Side-chain swaps in a nanobody designed against a GLPGLI family protein

The target was a GLPGLI family protein from an uncultured Flavobacterium sp., or possibly one domain of it.

Target sequence: MKKHLIILFFSIYSFSQKSGEIFYHIKIENDTTIKNNSIKKILNSAVKGSDYLVFSLKFNDSISKFELLDFMEINESKDVEIALSWCNYINPIYMNSFLKKIFFFTENKYGMFKKNEFLVIKEYYNDWLIYNESKIINGFTCYKSEYTLKSINRKGKEVKRIVTAWFCPELPYSFGPNGYCGLPGLILELQDKNITYGVKKIEFKKNNIEIPESTKKIEFNEYENILKQRILNQKTKVEDKKQN

Starting nanobody, numbered sequentially along its chain: QVQLVESGGGLVQAGGSLRLSCAASGRTSSIDAVGWFRQAPGKEREIVGAIFLDNNPTYYADSVRGRVTISRDYAQNTVYLQMNSLKPEDTAVYYCAAQGKGRGGDFPSASGYDYWGQGTQVTVSS

The predicted pose of the binder on its target:
């Protein structure tokens, strides 16, 4: 099946328009530290489903849109749905490099939100650490960088993990896959735990990208608090029904 | 179009600390990054580290990693190089340099920087 990819056969002038589209594929690797049999089955499905995932990042000099590329093969697989959940892909993600903000709509995928109930606003990633380690990706010299993500585990203790990204200074757009951004160049490869995003190809062409508008905007911290509260409320309702 | 002035150099004992400043003036909106370089007598100019002005990603050369920190004062349009645990090998003239737009791929190399300060001497005694 031919892809929807439009190869722009134009002069170097199209390249000077500072816009384009990057296609990412992902790989989810098995994680032998997982002991729970139910989770092992979910991960096995995610690994298989990830083989079919291609994401598109459309960009110009200030705005990008990251979204799942819709091929027929994607619409047919429960493994694909599990893979999307494993990488925490909910909805298209918009990035504004001038405002230093990331935007996405809520979705009814997990039953905690209605579709488009909120437009969630998240801050750009700051304070990446760059290394003078380089490699060639898709013909471009890319440099290694690391970002420290902090989270709270089940015991309430702060834990840290390292996200590794390879960014391309020759493509000076502060965007990347699945909302990762804040480097002085496009992220052509990113690894977060057992998930790796890699470039499939890059096309340079004009794009029309509009940041969505909504009357119900919330900050990412508030979104997380609402999510946490709605999960707790759901558990309480289930427990109350069992007691009755 | 961009002027850079270093300050804060001087004589310091081994194990000591020193903070260098790089004040930028002129068309500073046209720069993407500020780098710190040093040149010891008889040696080539080498990078110490850099900071990119959008979102503050930082880079440090392996020879100084863990001992130096680059930071910014937005209000004064100034970039700092904090150096700790100084060694006699750190003795050099230190330069700040600015990278114009479209030069991001050259950030570890002096050739990637378009504007240079006059330098400030740092001498670390044994």
């Amino acid at each position: 099946m031919k892809k929807h990819l439009i190869i722009l056969f134009f002069s170097i002038y199209s390249f000077s328009q500072k816009s384009g589209e990057i296609f990412y594929h992902i790989k989810i690797e098995n994680d032998t530290t997982i002991k729970n049999n139910s989770i092992k089955k979910i991960l096995n499905s995610a690994v298989k489903g990830s083989d079919y995932l291609v994401f598109s990042l459309k960009f110009n000099d200030s705005i990008s849109k990251f979204e799942l590329l819709d091929f027929m093969e994607i619409n047919e697989s429960k493994d694909v749905e599990i893979a999307l959940s494993w990488c925490n892909y909910i909805n298209p993600i918009y990035m504004n490099s001038f405002l230093k903000k990331i935007f996405f709509f809520t979705e009814n995928k997990y039953g905690m939100f209605k579709k488009n109930e909120f437009l969630v606003i998240k801050e750009y990633y700051n304070d990446w650490l760059i290394y003078n380690e380089s490699k060639i990706i898709n013909g471009f010299t890319c440099y290694k960088s690391e970002y420290t993500l902090k989270s709270i585990n089940r015991k309430g203790k702060e834990v840290k993990r390292i996200v590794t990204a390879w960014f391309c200074p020759e493509l000076p757009y502060s965007f990347g896959p699945n909302g990762y951004c804040g480097l002085p160049g496009l992220i052509l490869e990113l690894q977060d735990k057992n998930i790796t995003y890699g470039v499939k190809k890059i096309e340079f062409k004009k794009n029309n990208i509009e940041i969505p508008e909504s009357t119900k905007k919330i900050e990412f911290n508030e979104y997380e608090n609402i999510l946490k509260q709605r999960i707790l409320n759901q558990k309480t309702k289930v427990e109350d029904k069992k007691q009755n | 179009q961009v002027q850079l002035v270093e300050s804060g150099g001087g004589l310091v004992q081994a194990g000591g600390s020193l903070r260098l400043s790089c004040a930028a003036s002129g068309r500073t909106s046209s720069i993407d990054a500020v780098g710190w370089f040093r040149q010891a007598p008889g040696k080539e100019r080498e990078i110490v580290g850099a900071i990119f002005l959008d979102n503050n990603p930082t880079y440090y050369a392996d020879s100084v990693r863990g001992r130096v920190t680059i930071s910014r004062d937005y209000a004064q349009n100034t970039v700092y190089l904090q150096m700790n645990s100084l060694k006699p090998e750190d003795t050099a003239v230190y330069y700040c340099a600015a990278q114009g737009k479209g030069r991001g791929g050259d950030f570890p190399s002096a050739s990637g920087y378009d504007y240079w300060g006059q330098g400030t001497q740092v001498t670390v005694s044994s």

All structures and binding effects described here were computed, and none was measured.

The first mutant swapped Asp106 to Lys in the nanobody's CDR3, and the predicted effect was negative. Neither side chain made lasting contact with the target. In CDR2, however, Asn55 lost its hydrogen bonds to target Asn126 and Asp127, while gaining one to the backbone of Gly182. The charge reversal may have acted indirectly, and the starting sequence remained the working design.

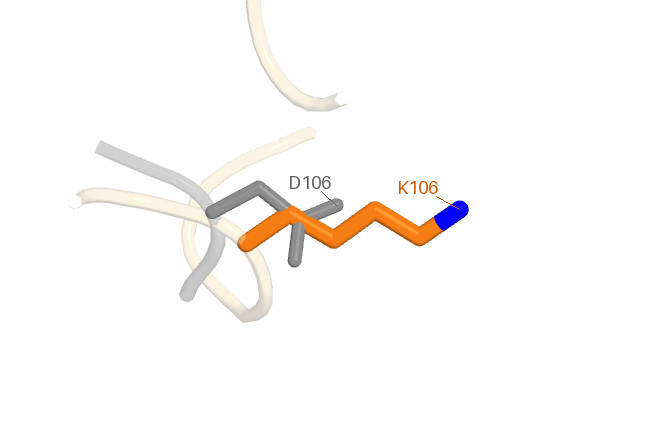
Asp106 to Lys, with no target residue near enough to draw; close-ups show the old side chain in gray, the new in orange and target residues in blue. These views use one predicted model apiece and draw its polar contacts as dashes; the description keeps to bonds found in a majority of the models.

Swapping Ser109 to Leu, also in CDR3, was computed to be favorable. The position had no stable contact with the target before or after, so the contacts did not explain the gain. Leu109 entered the working design.

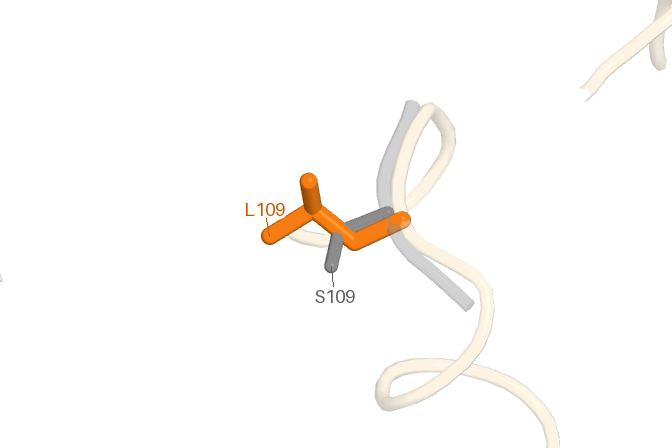
Ser109 to Leu, with no target residue close enough to be drawn.

A mutant with Thr58 swapped to Lys in CDR2 was superior by the score. The threonine had formed backbone-to-backbone hydrogen bonds with target Trp128 and Ile130. Lysine preserved them and added a salt bridge to target Asp127, while the nanobody's Pro57 traded contact with Trp128 for Pro184. The gain probably came from placing a long, positive side chain within reach of the aspartate. Lys58 was carried forward.

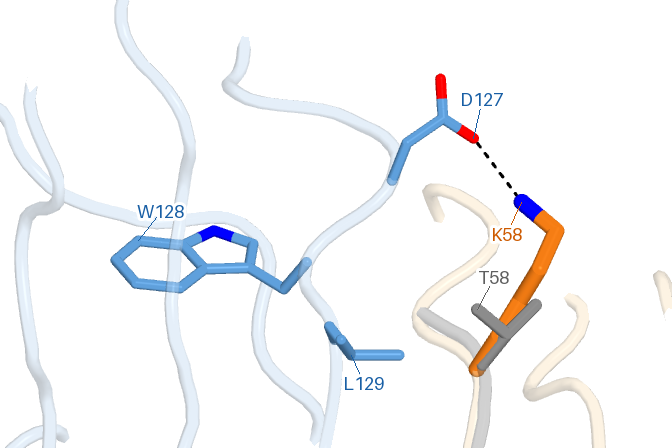
Thr58 to Lys, with target Asp127, Trp128 and Leu129.

Two CDR2 swaps made together, Phe52 to Leu and Tyr59 to Val, were predicted to be very harmful. Phe52 had rested against target Ile130 and Pro184, whereas leucine reached only Pro184. Tyr59 had lain along target Ile130, Tyr131 and Asn132, of which valine retained only Ile130. The nanobody settled in a different orientation, and its Asn55 lost the hydrogen bonds to Asn126 and Asp127. The smaller side chains apparently could not cover the same surface as the rings, though this mutant could not apportion the blame. Both swaps were discarded.

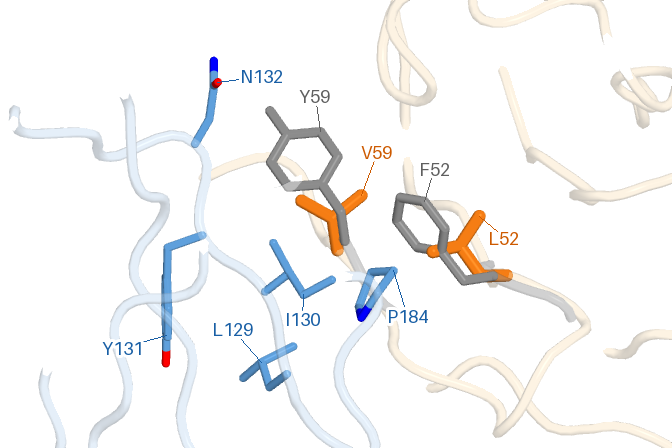
Phe52 to Leu and Tyr59 to Val, with target Leu129, Ile130, Tyr131, Asn132 and Pro184.

The predicted effect of swapping both Gln99 to Leu and Pro108 to Leu in CDR3 was positive. Position 99 made no persistent target contact in either form. Pro108 had touched target Asn132, and leucine extended that contact to Tyr143, whose ring offers a suitable surface for a nonpolar side chain. Elsewhere, nanobody Asn55 gained contact with Tyr124, and the backbone of nanobody Gly105 lost a hydrogen bond to Tyr143. Improved packing at position 108 was a plausible cause, but neither swap was tested alone. Both joined the working design.

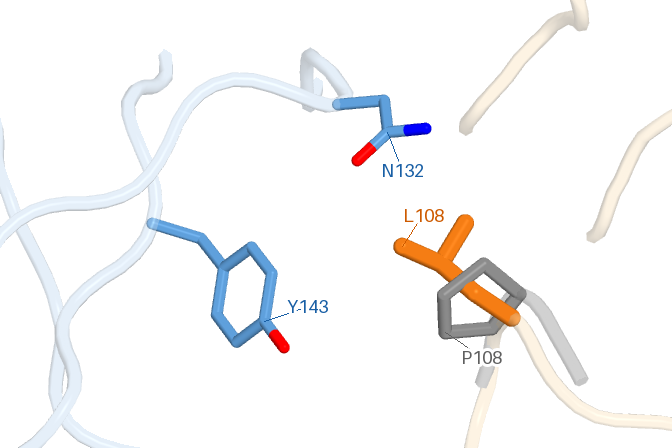
Pro108 to Leu, with target Asn132 and Tyr143.

Replacing Asn55 in CDR2, in the swap Asn55 to Trp, was computed to be unfavorable. The asparagine had sat among target Lys100, Tyr124, Asn126 and Gly182, hydrogen bonding to Asn126 and, backbone to backbone, to Asp127. Tryptophan kept the backbone bond and reached out to Ser97 and Ser174, but lost Asn126, and the neighboring Asp54 no longer lay as closely against target Lys100. A compact polar group seemed to suit this spot better than a broad ring, and Asn55 stayed.

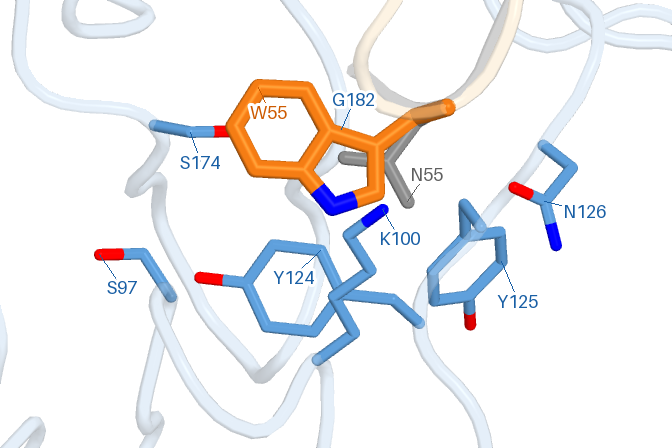
Asn55 to Trp, with target Ser97, Lys100, Tyr124, Asn126, Ser174 and Gly182 among the residues drawn.

The mutant combining Phe52 to Tyr with Asp54 to Tyr was inferior by the score. Tyr52 preserved the contacts with target Ile130 and Pro184. Tyr54 touched target Ser97, Lys100 and Ser174 and hydrogen bonded to the Ser97 backbone, but, being uncharged, gave up the aspartate's salt bridge to Lys100. Nanobody Asn55 also exchanged its bond to Asn126 for bonds to the target backbone. The lost charge pair was a likely cost, although the added hydroxyl at position 52 could have contributed. Neither swap was kept.

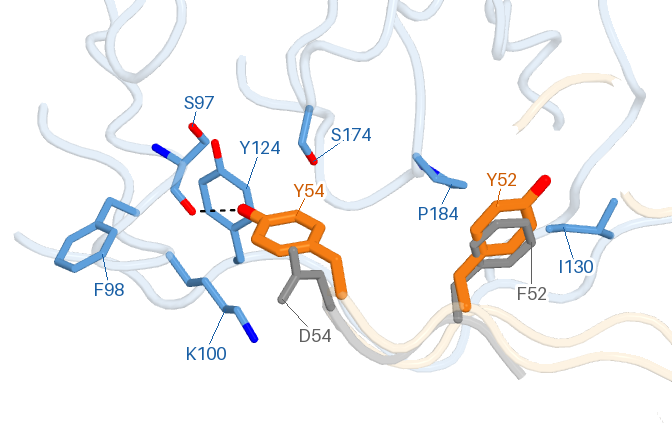
Phe52 to Tyr and Asp54 to Tyr, with target Ser97, Lys100, Ile130, Ser174 and Pro184 among the residues drawn.

Made on its own, the swap of Phe52 to Leu had a strongly negative predicted effect. Leucine again held target Pro184 and lost Ile130, this time also meeting target Leu8. The binding orientation changed, and nanobody Asn55 once more lost its bonds to Asn126 and Asp127. This swap was therefore enough to cause a large decline without any change at Tyr59. The ring probably steadied CDR2 by spanning Ile130 and Pro184, and it was retained.

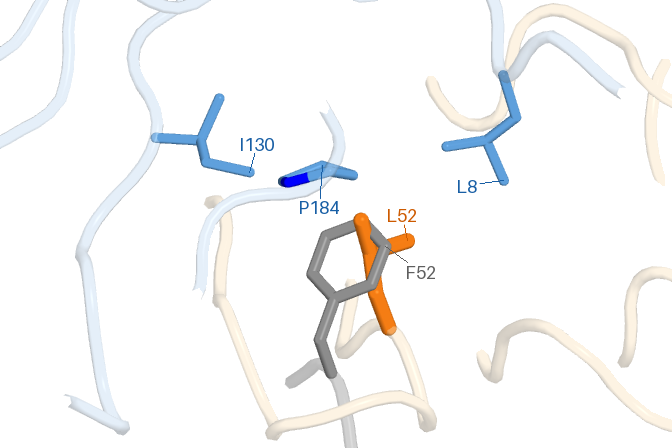
Phe52 to Leu, with target Leu8, Ile130 and Pro184.

Swapping Gly105 to Gln in CDR3 was predicted to be harmless, though no help either. Glycine had only grazed target Tyr143 and Pro169, and glutamine added an equally faint contact with Glu170. There appeared to be room here for a side chain but little for it to grip. The working design kept its glycine.

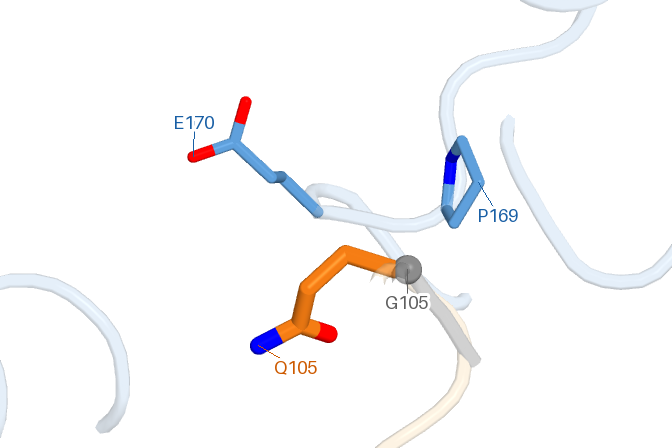
Gly105 to Gln, with target Pro169 and Glu170.

With Val34 swapped to Ile in CDR1, the mutant was level with the working design by the score. Neither residue engaged the target in a sustained way, consistent with an extra methylene group making little difference. Val34 was left in place.

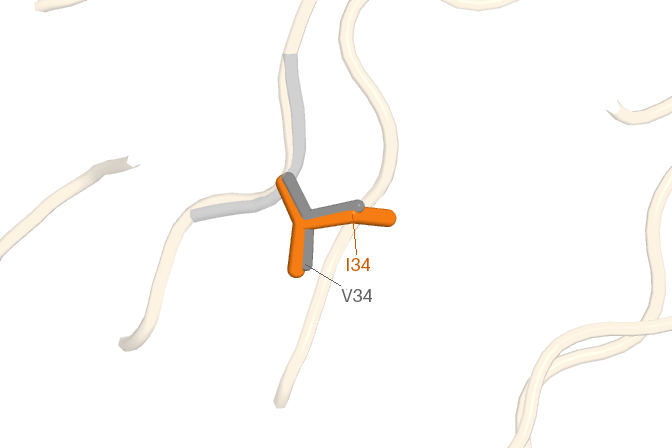
Val34 to Ile, with no target residue near enough to appear.

The swap of Pro57 to Gly in CDR2 was computed to be highly unfavorable. Proline had nestled against target Ile130, Leu183 and Pro184, while glycine merely brushed Trp128 and Ile130. Nanobody Asp54 and Asn55 also lost packing against Lys100, and a new hydrogen bond from nanobody Asn56 to Asp127 did not compensate. Proline supplies both a nonpolar ring and a restrained backbone, and losing either could have weakened the fit to this hydrophobic patch. The swap was rejected.

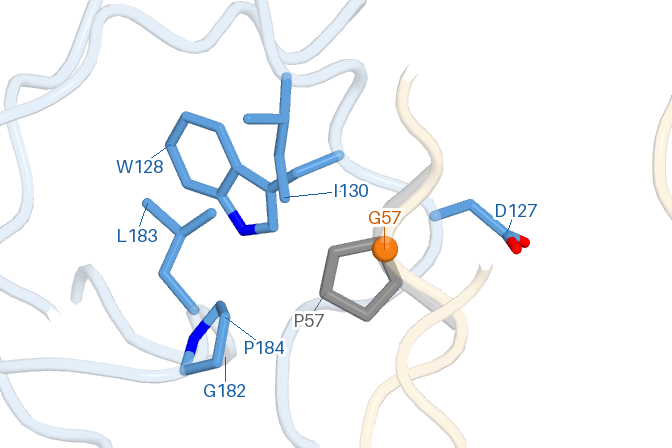
Pro57 to Gly, with target Asp127, Trp128, Ile130, Gly182, Leu183 and Pro184.

For Asn56 to Ala in CDR2, the predicted effect was neutral. Both residues had only marginal contact with target Asp127 and Trp128, and the one other change was that nanobody Asn55 lost touch with Tyr124. The amide at position 56 seemed to contribute little, and the working design was unchanged.

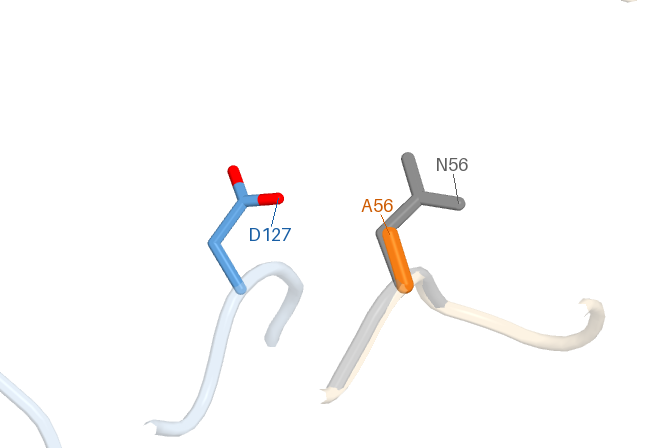
Asn56 to Ala, with target Asp127.

Swapping Phe107 to Arg in CDR3 was predicted to be severely harmful. The phenyl ring had lain against target Ile130 and Tyr143, whereas arginine found no stable partner. The disturbance extended to CDR2, where Asn55 lost its hydrogen bonds to Asn126 and Asp127. A flexible, charged side chain, which is costly to remove from water, was presumably a poor match for this largely nonpolar surface. Phe107 remained.

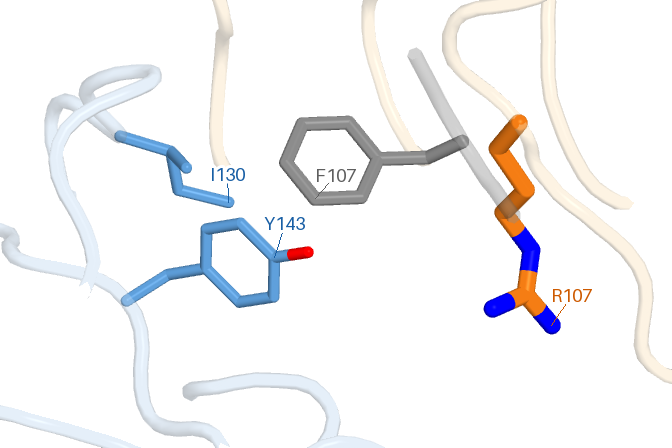
Phe107 to Arg, with target Ile130 and Tyr143.

The swap of Lys58 to Arg was computed to be neither favorable nor unfavorable. Arginine reproduced the salt bridge to target Asp127 and the backbone bonds to Trp128 and Ile130. This suggested that the positive charge mattered more than the group that carried it. The working design continued with lysine.

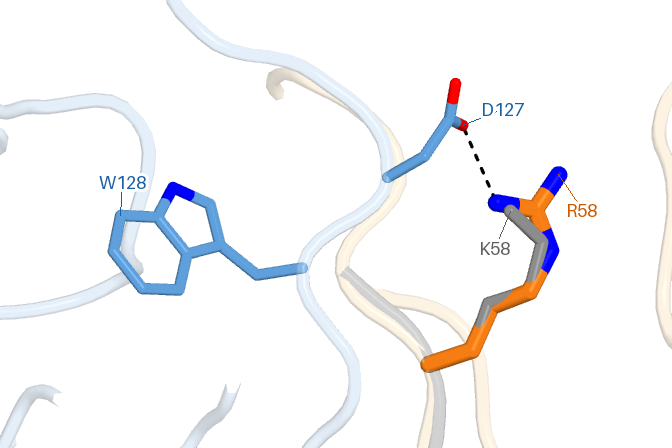
Lys58 to Arg, with target Asp127 and Trp128.

A mutant carrying Phe52 to Gln was far inferior by the score. Glutamine lost target Ile130 and scarcely reached Pro184, while nanobody Asn55 gave up its hydrogen bond to Asn126 and its contact with Gly182. A polar amide apparently could not stand in for the ring between two nonpolar residues, and the swap was dropped.

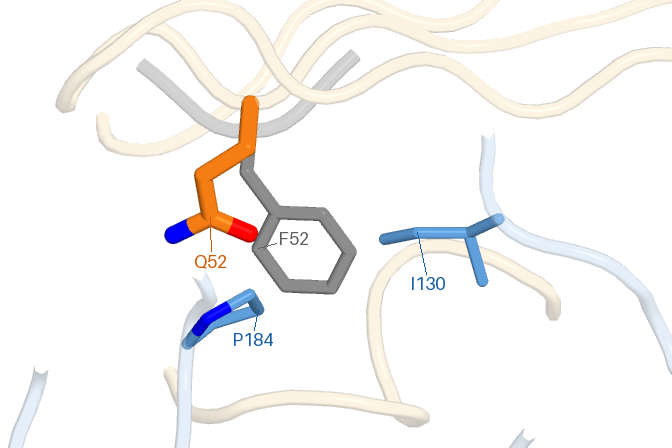
Phe52 to Gln, with target Ile130 and Pro184.

Pairing Phe52 to Met with Asn55 to Trp gave a large negative predicted effect. Methionine still touched target Ile130 and Pro184, and tryptophan again lost the bond to Asn126. In addition, nanobody Pro57 lost contact with Leu183 and nanobody Phe107 with Tyr143. The decline exceeded that of Trp55 alone, implying that methionine added to the cost, at least in this pairing. Touching the same residues was perhaps not enough without the shape and rigidity of a ring. Neither swap was adopted.

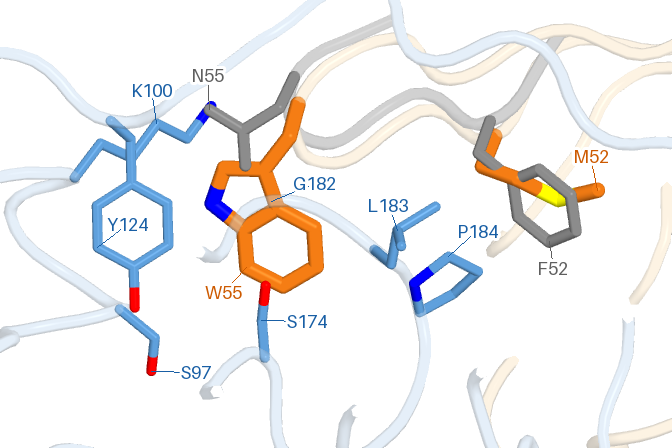
Phe52 to Met and Asn55 to Trp, with target Lys100, Tyr124, Gly182, Leu183 and Pro184 among the residues drawn.

Swapping Asn56 to Thr was predicted to be harmless but brought no advantage. Threonine formed a hydrogen bond to target Asp127, which asparagine had only skimmed, and nanobody Pro57 regained contact with Trp128. The new bond may have been worth little more than the bonds to water it replaced. As with alanine, the position proved tolerant, and Asn56 was kept.

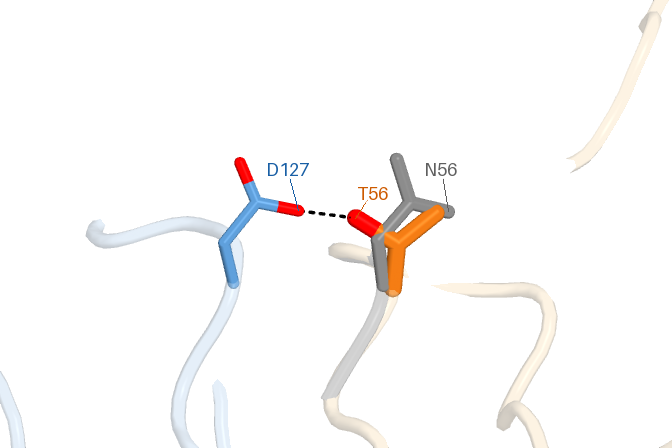
Asn56 to Thr, with target Asp127.

The best design overall carried Thr58 to Lys, Gln99 to Leu, Pro108 to Leu and Ser109 to Leu. It was far superior to the starting nanobody by the score, and its interface was predicted with confidence.

Final sequence: QVQLVESGGGLVQAGGSLRLSCAASGRTSSIDAVGWFRQAPGKEREIVGAIFLDNNPKYYADSVRGRVTISRDYAQNTVYLQMNSLKPEDTAVYYCAALGKGRGGDFLLASGYDYWGQGTQVTVSS

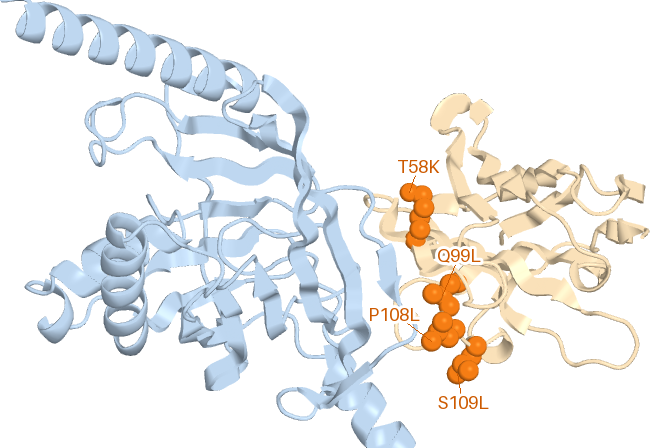
The whole final complex, with the target in pale blue, the nanobody in pale orange and the side chains that differ from the start as orange spheres.

Against this target, the predictions favored a binder whose CDR2 backbone paired with Asp127, Trp128 and Ile130 while nonpolar rings gathered around Ile130. Nanobody Phe52 and Pro57 covered the side toward target Pro184, and Phe107 the side toward Tyr143. Tyr59 lay along target Ile130 to Asn132, and framework residues Tyr60 and Arg65 met Leu129 and Tyr131, although the individual contributions of these three were not established.

Around this core, the predictions favored complementary polar groups: lysine or arginine at nanobody position 58 for target Asp127, a compact asparagine at 55 for Asn126, and probably aspartate at 54 for Lys100. Leucine at 108, against Asn132 and Tyr143, was favored together with leucine at 99, and leucine at 109 helped for reasons the contacts did not reveal. Positions 34, 56 and 105 tolerated the swaps tried without gain. The predictions argued against giving up the rings at 52, 57 or 107, placing a bulky residue at 55, or reversing the charge at 106.